Side-chain substitutions in a nanobody against a Tox-REase-7 domain protein

The target was a Tox-REase-7 domain-containing protein from Microlunatus flavus, with the sequence: MSERAFTYQSHAEGARSSVERGRSEAPALEYTRENGKAGRVRFDGVDEGTMIDRKLSIYSSKKTENQIRRQSRAAEQNGMDVRWEVPTRKEADRATRLFARVGASNMTVIVVPE

The starting binder was a nanobody with the sequence: QVQLQESGGGLVQAGGSLRLSCAASGRTSSIATAGWFRQAPGKEREFVAAVLLSRGSTYYADSVKGRFTISRDNAKNTVFLQMNSLKPEDTAVYYCAGDKAPIFDTDPEYYDYWGKGTQVTVSS

This is the structural model for those sequences.
């Protein structure tokens, strides 16, 4: 992960990163996958019932769609929503289209400039 | 064509409450996000709060979080801003705004529809 991406992610509400602790302190949700097995999804932050993920760039790819599916499922099972924070309106438009394509009705996006 | 009309502004003492309404008419189905902005004399228009009309998700500026509540009544094509614990710093013209996209954006340039504004004055 680039220094630029790490810095942007570290400013998310409720973000936790610390070398001093010797392990990741990032917020996470435990959930049940479609195959019935346990799963875990990590986020950049948390704000009052909303899990936060910060992304400098949004790519229209299967990998991104699978991330959306995992986040949406994990949040739903935990009674939470997901908010993506992106630096520009162009990236927000792309996120909105991907959320619609996947059917992730519990995911939203906000523009947060760098 | 969409028309937005604010109401409910006025004069209130610090610590008091006001409820603003924004009625939408015309092609209201084109609005995905409704929000409130405000502008004090000599300042730029600033974001206050927004709501996604389809699912009801909300987002607030830090300066009003915990004091203001945005809500909607889709059957009446109306959005509300409940303003509690008002401070003199909240004095401004409040504008209702609509965005065609389901995005929270604090930049007023991305909102397609605007009301004429309603004055809120908070006296000490």
């Amino acid at each position: 992960m680039s220094e630029r991406a790490f810095t942007y992610q570290s400013h998310a509400e409720g973000a936790r990163s610390s070398v001093e602790r010797g392990r990741s302190e990032a917020p996470a949700l435990e959930y049940t996958r479609e195959n019935g097995k346990a799963g875990r999804v990590r986020f950049d932050g948390v704000d009052e019932g909303t899990m936060i993920d910060r992304k400098l760039s949004i790519y229209s790819s299967k990998k991104t769609e699978n991330q959306i599916r995992r986040q949406s499922r994990a949040a739903e099972q935990n009674g939470m929503d997901v908010r993506w924070e992106v630096p520009t309106r162009k990236e927000a438009d792309r996120a909105t289209r991907l959320f619609a394509r996947v059917g992730a009705s519990n995911m939203t996006v906000i523009v947060v400039p760098e | 064509q969409v028309q937005l009309q604010e109401s409910g502004g006025g004069l209130v003492q610090a610590g008091g409450s006001l409820r603003l309404s924004c009625a939408a008419s015309g092609r209201t189905s084109s609005i995905a996000t409704a929000g409130w902005f405000r502008q004090a004399p000599g300042k730029e228009r600033e974001f206050v709060a927004a709501v996604l009309l389809s699912r009801g998700s909300t987002y607030y500026a830090d300066s009003v979080k915990g004091r203001f509540t945005i809500s909607r009544d889709n059957a009446k094509n109306t959005v509300f801003l409940q303003m509690n614990s008002l401070k003199p710093e909240d004095t401004a013209v409040y504008y209702c705004a609509g965005d065609k996209a389901p995005i929270f954006d604090t930049d007023p340039e991305y909102y397609d529809y605007w009301g004429k504004g309603t004055q809120v004055t908070v006296s000490s």

Residues are numbered sequentially along each chain, not by an antibody scheme. The structures and binding effects described here are computed estimates, plausible but never measured.

The site included a target helix bearing R89, A92, D93 and T96, and a strand running from M107 to V111. The binder's CDR3 lay against both, while its CDR2 met the strand and nearby residues. Binder framework residue K65 formed a salt bridge with target D47. Each variant was made from the baseline, the best design up to that point.

Variant 1. F104K changed a CDR3 phenylalanine that rested against target I110 and made backbone hydrogen bonds with V109 and V111. The substitution was predicted to impair binding severely, and the variant could not be placed reliably. Lysine can make the same backbone bonds, so its flexible, charged side chain was probably a poor substitute for a ring on this nonpolar patch.

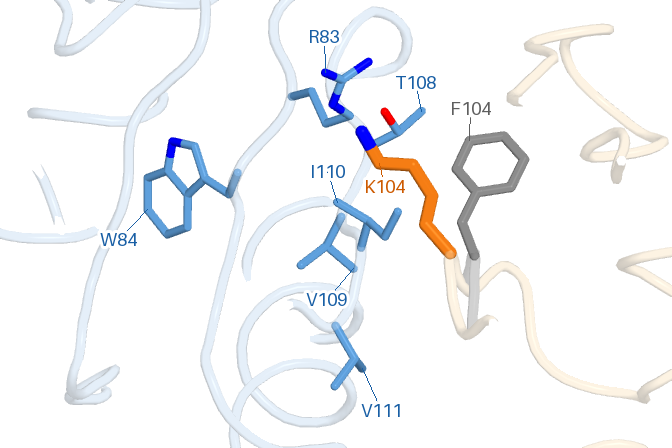
F104K overlaid on the earlier pose near target T108 to V111, with the old side chain gray, the new one orange and target residues blue. Only one of the repeated predictions is pictured each time, with dashes for its possible hydrogen bonds; the text goes by what most predictions agree on, which may be fewer bonds.

Variant 2. I103V and D105S altered CDR3. I103 had nestled among target R89, A92, D93 and V109, while D105 had formed a salt bridge with R89 and touched V111. This was a poorer predicted binder, with an uncertain position on the target. Either the shorter nonpolar side chain or the missing charge could have been responsible.

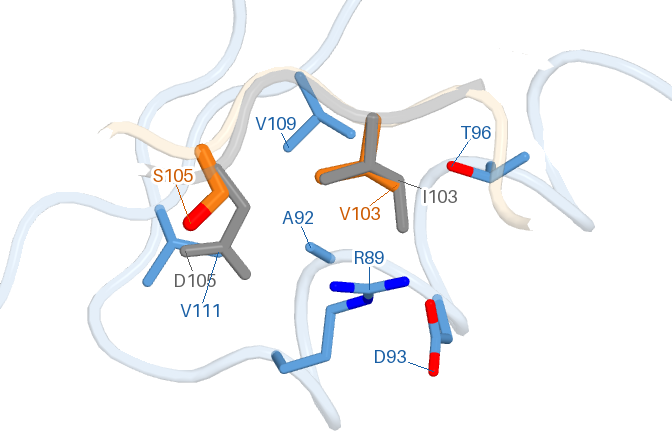
I103V and D105S with target R89, A92, D93, V109 and V111.

Variant 3. E109R reversed the charge of a CDR3 residue that had no lasting contact with the target. It was predicted to improve binding and entered the baseline. The arginine made no lasting contact either, so the contacts did not explain the gain. An effect on loop shape or overall charge was possible.

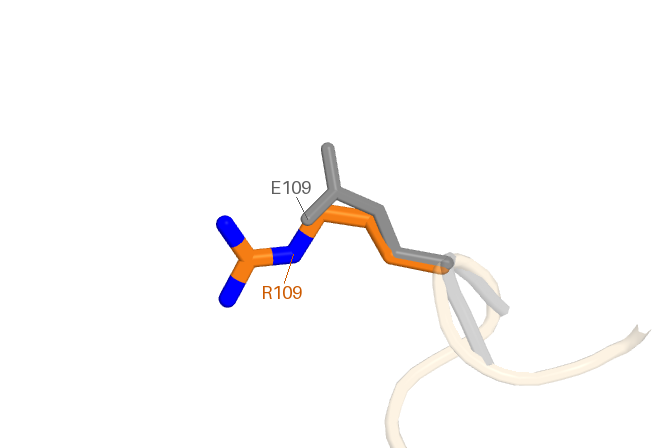
E109R, with no target residue near enough to be drawn.

Variant 4. D99Y replaced a CDR3 aspartate that had formed a salt bridge with target R89. The result was a much poorer predicted binder, lacking a dependable pose. The likely cost was removing an acidic partner of R89 without supplying another, although the large ring may also have crowded the loop.

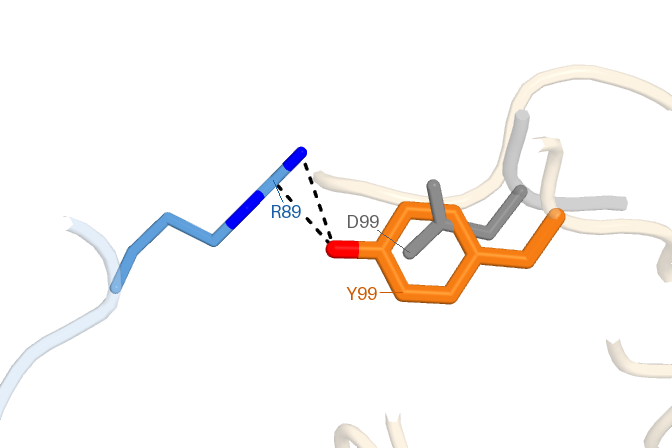
D99Y beside target R89.

Variant 5. R55Q in CDR2 was combined with D99Q and I103E. R55 had formed a salt bridge with target D81, hydrogen-bonded to the S105 backbone and touched N106. D99 had paired with R89, and I103 had lain between the target's helix and V109. Together they were predicted to impair binding greatly, and no trustworthy complex emerged. Lost charge pairs and an acid placed close to target D93 were both plausible causes.

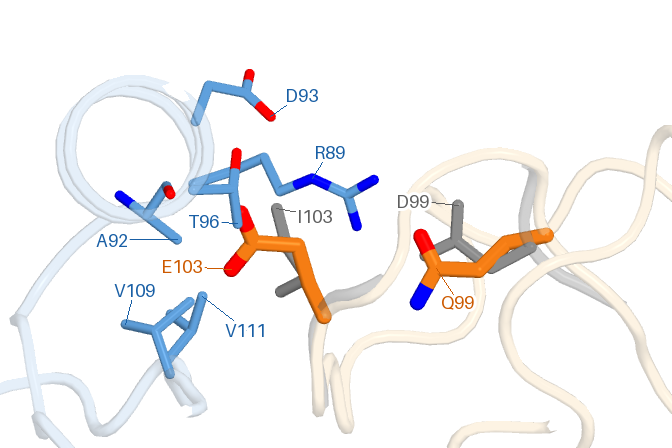
I103E and D99Q overlaid on the earlier pose near target R89, A92, D93 and V109.

Variant 6. Y59Q changed a CDR2 tyrosine lying against target I110, and I103L moved the branch point of the side chain between the helix and V109. The pair gave a far poorer predicted binder whose placement was unresolved. Glutamine may have covered I110 less well, or leucine may have fitted isoleucine's space badly.

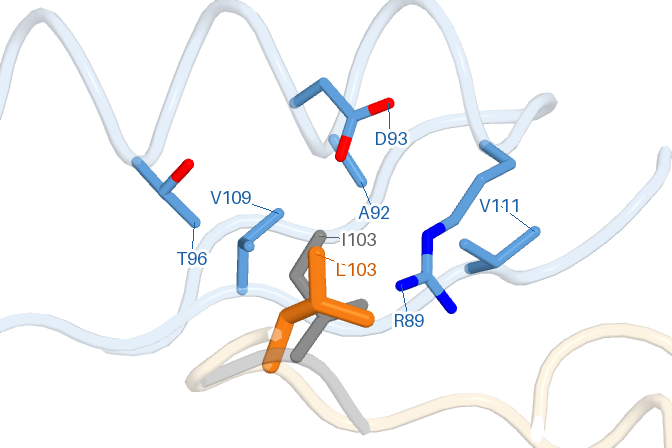
I103L overlaid on the earlier pose near target R89, A92, T96 and V109.

Variant 7. F104M exchanged the ring against target I110 for a flexible nonpolar chain. It was predicted to impair binding. Methionine kept the I110 contact and the backbone bond to V111, but the bond to V109 disappeared, as did binder I103's contact with target T96. The rigid ring probably helped to seat this stretch of CDR3 along the strand.

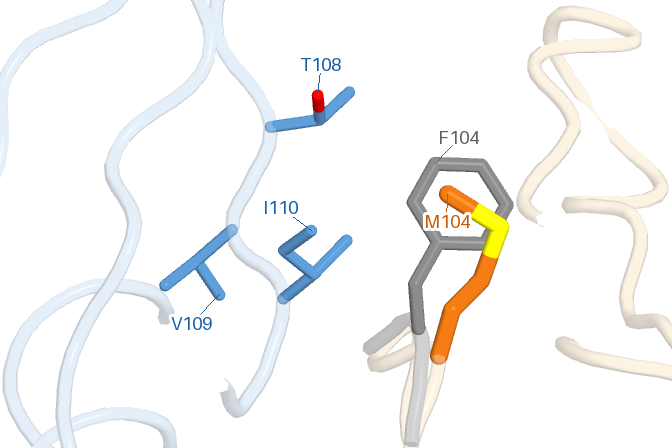
F104M with target T108, V109 and I110.

Variant 8. I103L, F104L and D105S changed consecutive residues that had touched the target's helix, its strand, and R89 and V111, respectively. A much poorer predicted binder resulted, with no reliable binding position. Both leucines were nonpolar, which suggested that shape mattered too, but the loss of the aspartate confounded that reading.

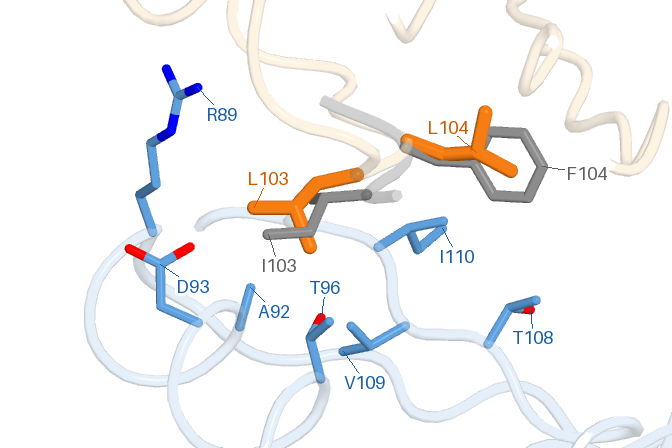
I103L and F104L near target R89, A92, V109 and I110.

Variant 9. L52M, D99P and A101L were made together. L52 in CDR2 had rested on target T108, D99 had paired with R89, and A101 had only grazed R89. The set was predicted to impair binding severely and left the pose in doubt. Proline removed a charge and may have distorted the loop, but its effect could not be separated from the others.

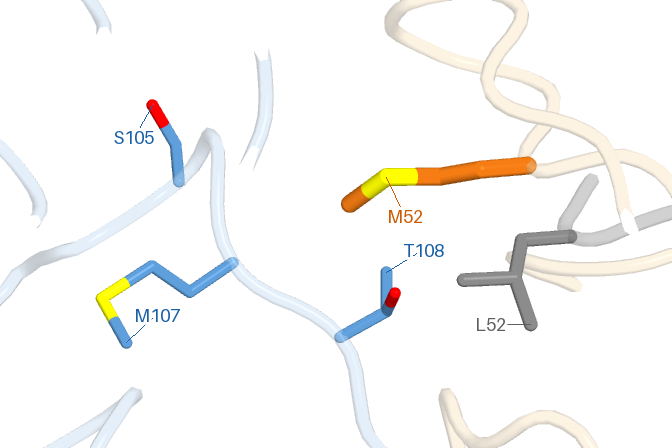
L52M with target S105, M107 and T108.

Variant 10. D105Y and Y110S changed CDR3 residues beside target R89, which the aspartate had held in a salt bridge and the tyrosine had leaned against. This was a far poorer predicted binder, and its orientation was uncertain. Disturbing both partners of the arginine may have loosened the loop from the helix.

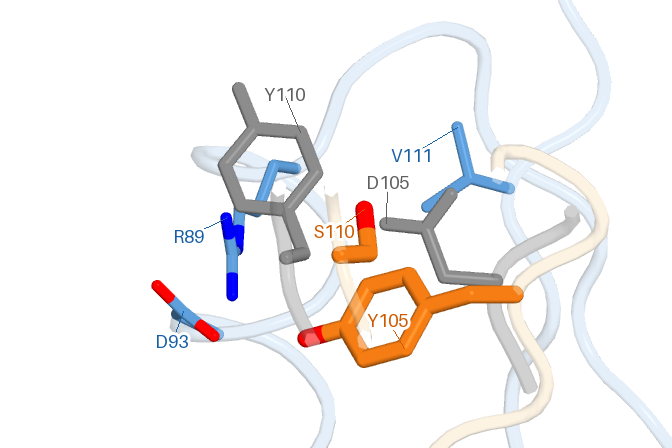
D105Y and Y110S with target R89, D93 and V111.

Variant 11. R55Y and S57D altered CDR2, where R55 had engaged target D81, S105 and N106, and S57 had brushed T108. They were predicted to impair binding greatly, with no credible pose. Removing a positive charge and adding a negative one may have been unfavorable near target D81.

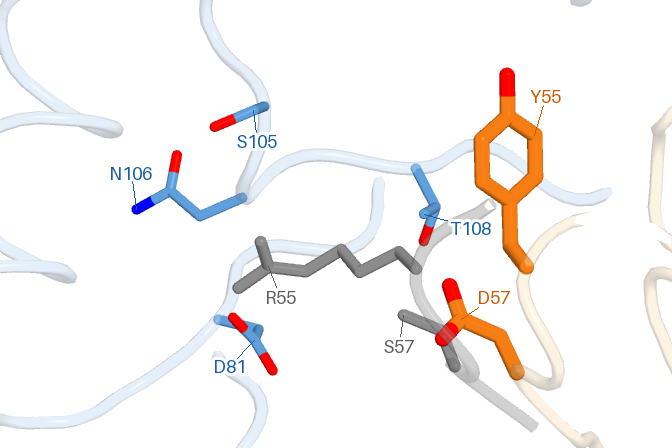
R55Y and S57D with target D81, S105, N106 and T108.

Variant 12. D105Y alone replaced the aspartate that had paired with target R89 and touched V111. It too was a far poorer predicted binder, so this substitution could have accounted for variant 10 by itself. The tyrosine touched both residues and hydrogen-bonded to R89, but binder D99 lost its salt bridge and I103 lost contact with target R89 and T96. The bulky ring apparently gained its contacts at its neighbors' expense.

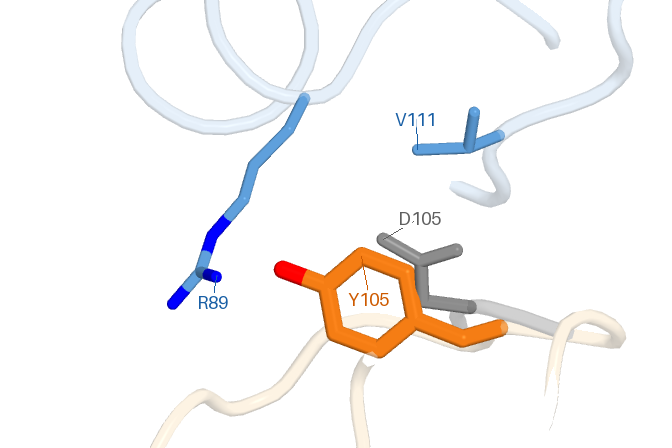
D105Y with target R89 and V111.

Variant 13. L52I changed the leucine against target T108, while D99S and Y110L replaced the aspartate and tyrosine that had engaged R89. The combination was predicted to impair binding severely. Isoleucine still met T108, but serine and leucine scarcely reached R89. Binder R55 traded its D81 and N106 contacts for a hydrogen bond to the target's M107 backbone, and I103 left T96. Weaker engagement of R89 was a likely contributor.

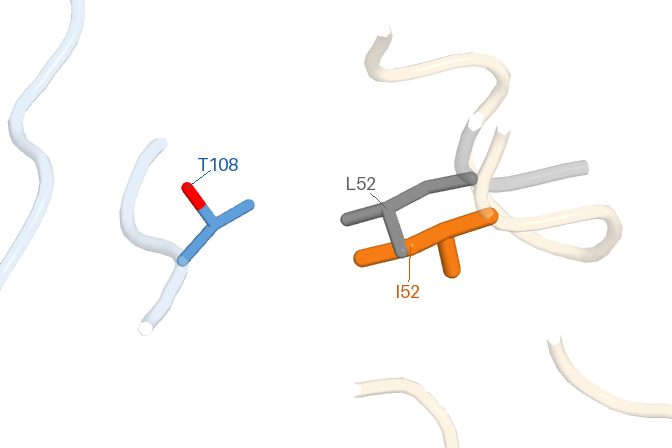
L52I beside target T108.

Variant 14. D99L and Y110E replaced the same aspartate and tyrosine beside target R89. This was a better predicted binder and became the baseline. L99 hardly touched R89, but E110 now formed a salt bridge with it, and binder F104 gained contact with target T108. These changes seemingly outweighed R55's loss of target D81 and N106 and I103's loss of D93. The comparison with variant 13 suggested that the acid at position 99 was dispensable when position 110 supplied one.

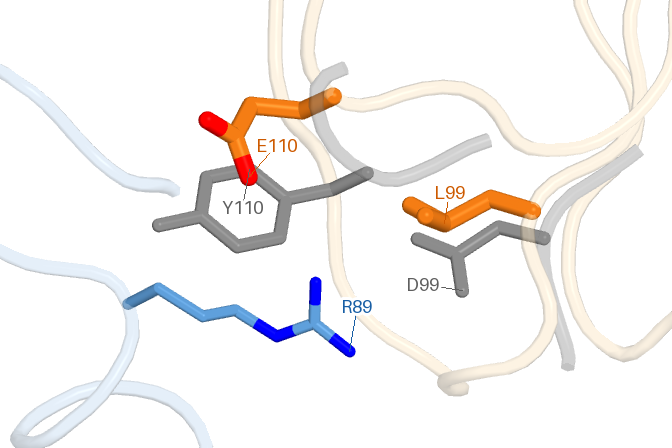
Y110E and D99L beside target R89.

Variant 15. D105E lengthened an aspartate that by now touched only target V111. Predicted binding was essentially unchanged, and the baseline was kept. Glutamate made only glancing contact with target I110 and V111, so the extra length appeared to offer little.

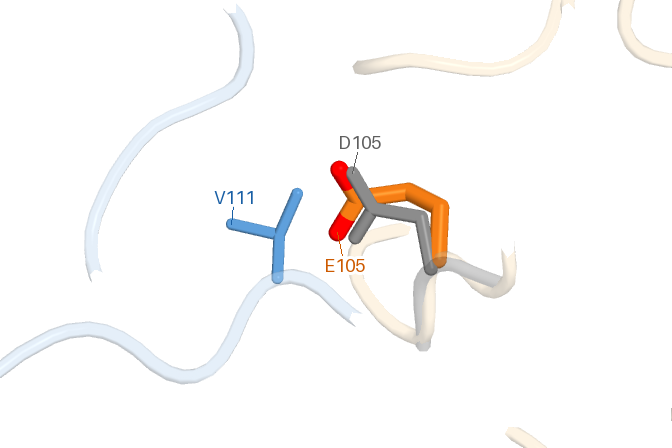
D105E beside target V111.

Variant 16. L52Y enlarged the residue against target T108, and L99E put an acid where leucine had skimmed R89. The variant was a much poorer predicted binder. Yet tyrosine still touched T108, E99 formed a salt bridge with R89, and binder R55 gained salt bridges with target E76 and D81. These contacts did not explain the loss, although crowding by the tyrosine or repulsion between binder E99 and E110 was conceivable.

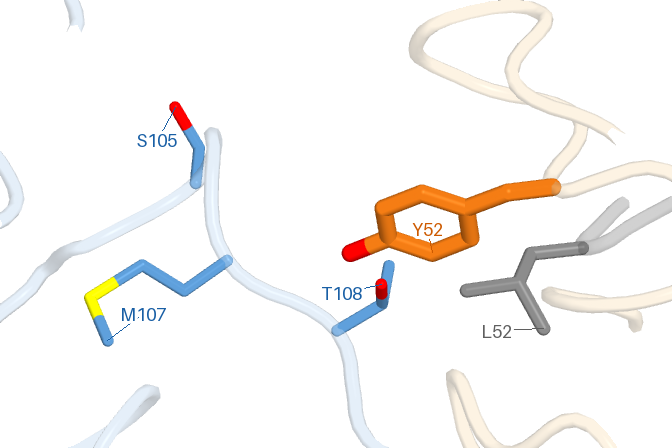
L52Y with target S105, M107 and T108.

Variant 17. R55H changed the arginine bonded to the target's S105 backbone, and F104L removed the ring against T108 and I110. The pair was predicted to impair binding greatly, and the complex could not be modelled with confidence. The earlier substitutions at position 104 made the missing ring a likely cause, though histidine may have contributed.

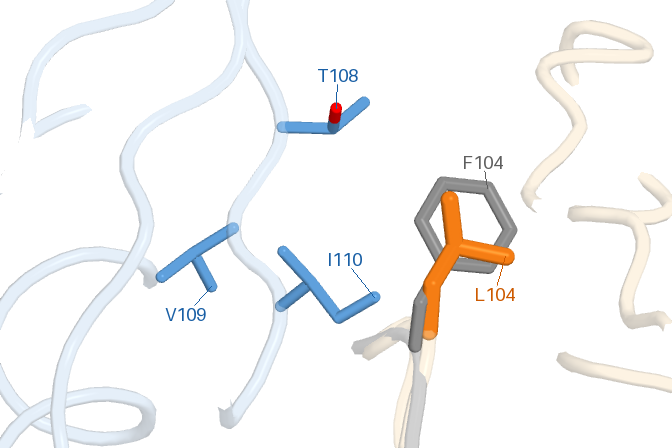
F104L with target T108, V109 and I110.

Variant 18. R55K, A101H and T106R were combined. R55 had bonded to the target's S105 backbone, A101 had lightly touched R89 and D93, and T106 had grazed I110. They were predicted to improve binding, and all were retained. K55 hydrogen-bonded to the target's M107 backbone, H101 lay against R89 and D93 and hydrogen-bonded to both, and R106 rested on I110. Binder E110 also gained a backbone hydrogen bond with R89. The larger side chains at 101 and 106 probably filled unused space, but no single substitution could be credited.

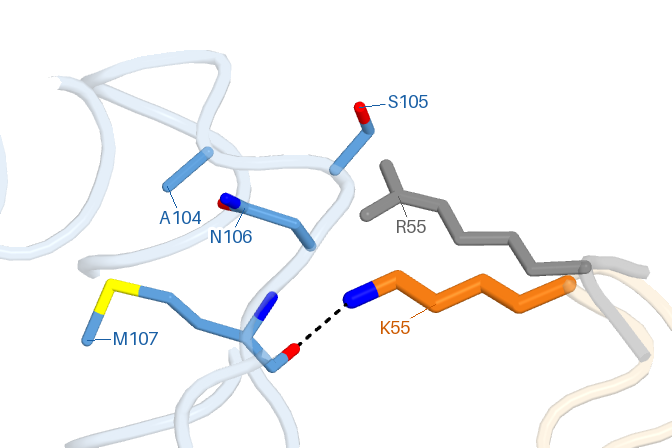
R55K with target A104, S105, N106 and M107.

Variant 18 was the best design overall, a far better predicted binder than the starting nanobody, with a confidently modelled interface. It carried R55K, D99L, A101H, T106R, E109R and Y110E, giving the sequence: QVQLQESGGGLVQAGGSLRLSCAASGRTSSIATAGWFRQAPGKEREFVAAVLLSKGSTYYADSVKGRFTISRDNAKNTVFLQMNSLKPEDTAVYYCAGLKHPIFDRDPREYDYWGKGTQVTVSS

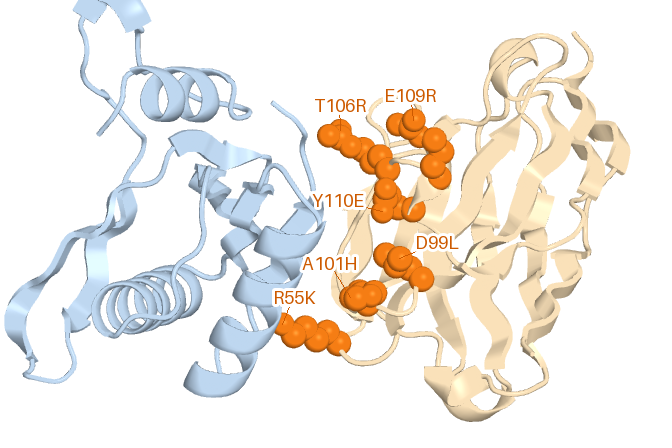
The final complex, with the target pale blue, the binder pale orange and side chains that differ from the start as orange spheres.

For this target, the predictions favored a CDR3 that paired its backbone with the target's V109 and V111 and covered the nearby nonpolar surface. Binder F104 against target T108 and I110 had the clearest support, since both lysine and methionine there were poorer. I103 against target A92 and V109, L52 against T108 and Y59 against I110 also stayed, although they were only ever changed in combinations.

At the helix, the predictions favored an acidic partner for target R89, best supplied by binder E110 alongside L99, with either aspartate or glutamate at 105. The best design added a hydrogen-bonding histidine at 101 for target R89 and D93, a long side chain at 106 over I110, and lysine at 55 for the M107 backbone. Arginine at 109 was favored without steady contact. The changes to avoid were replacing F104, putting tyrosine at 99 or 105, and removing an acid from beside R89 without a replacement. Extra salt bridges alone did not ensure a better predicted binder.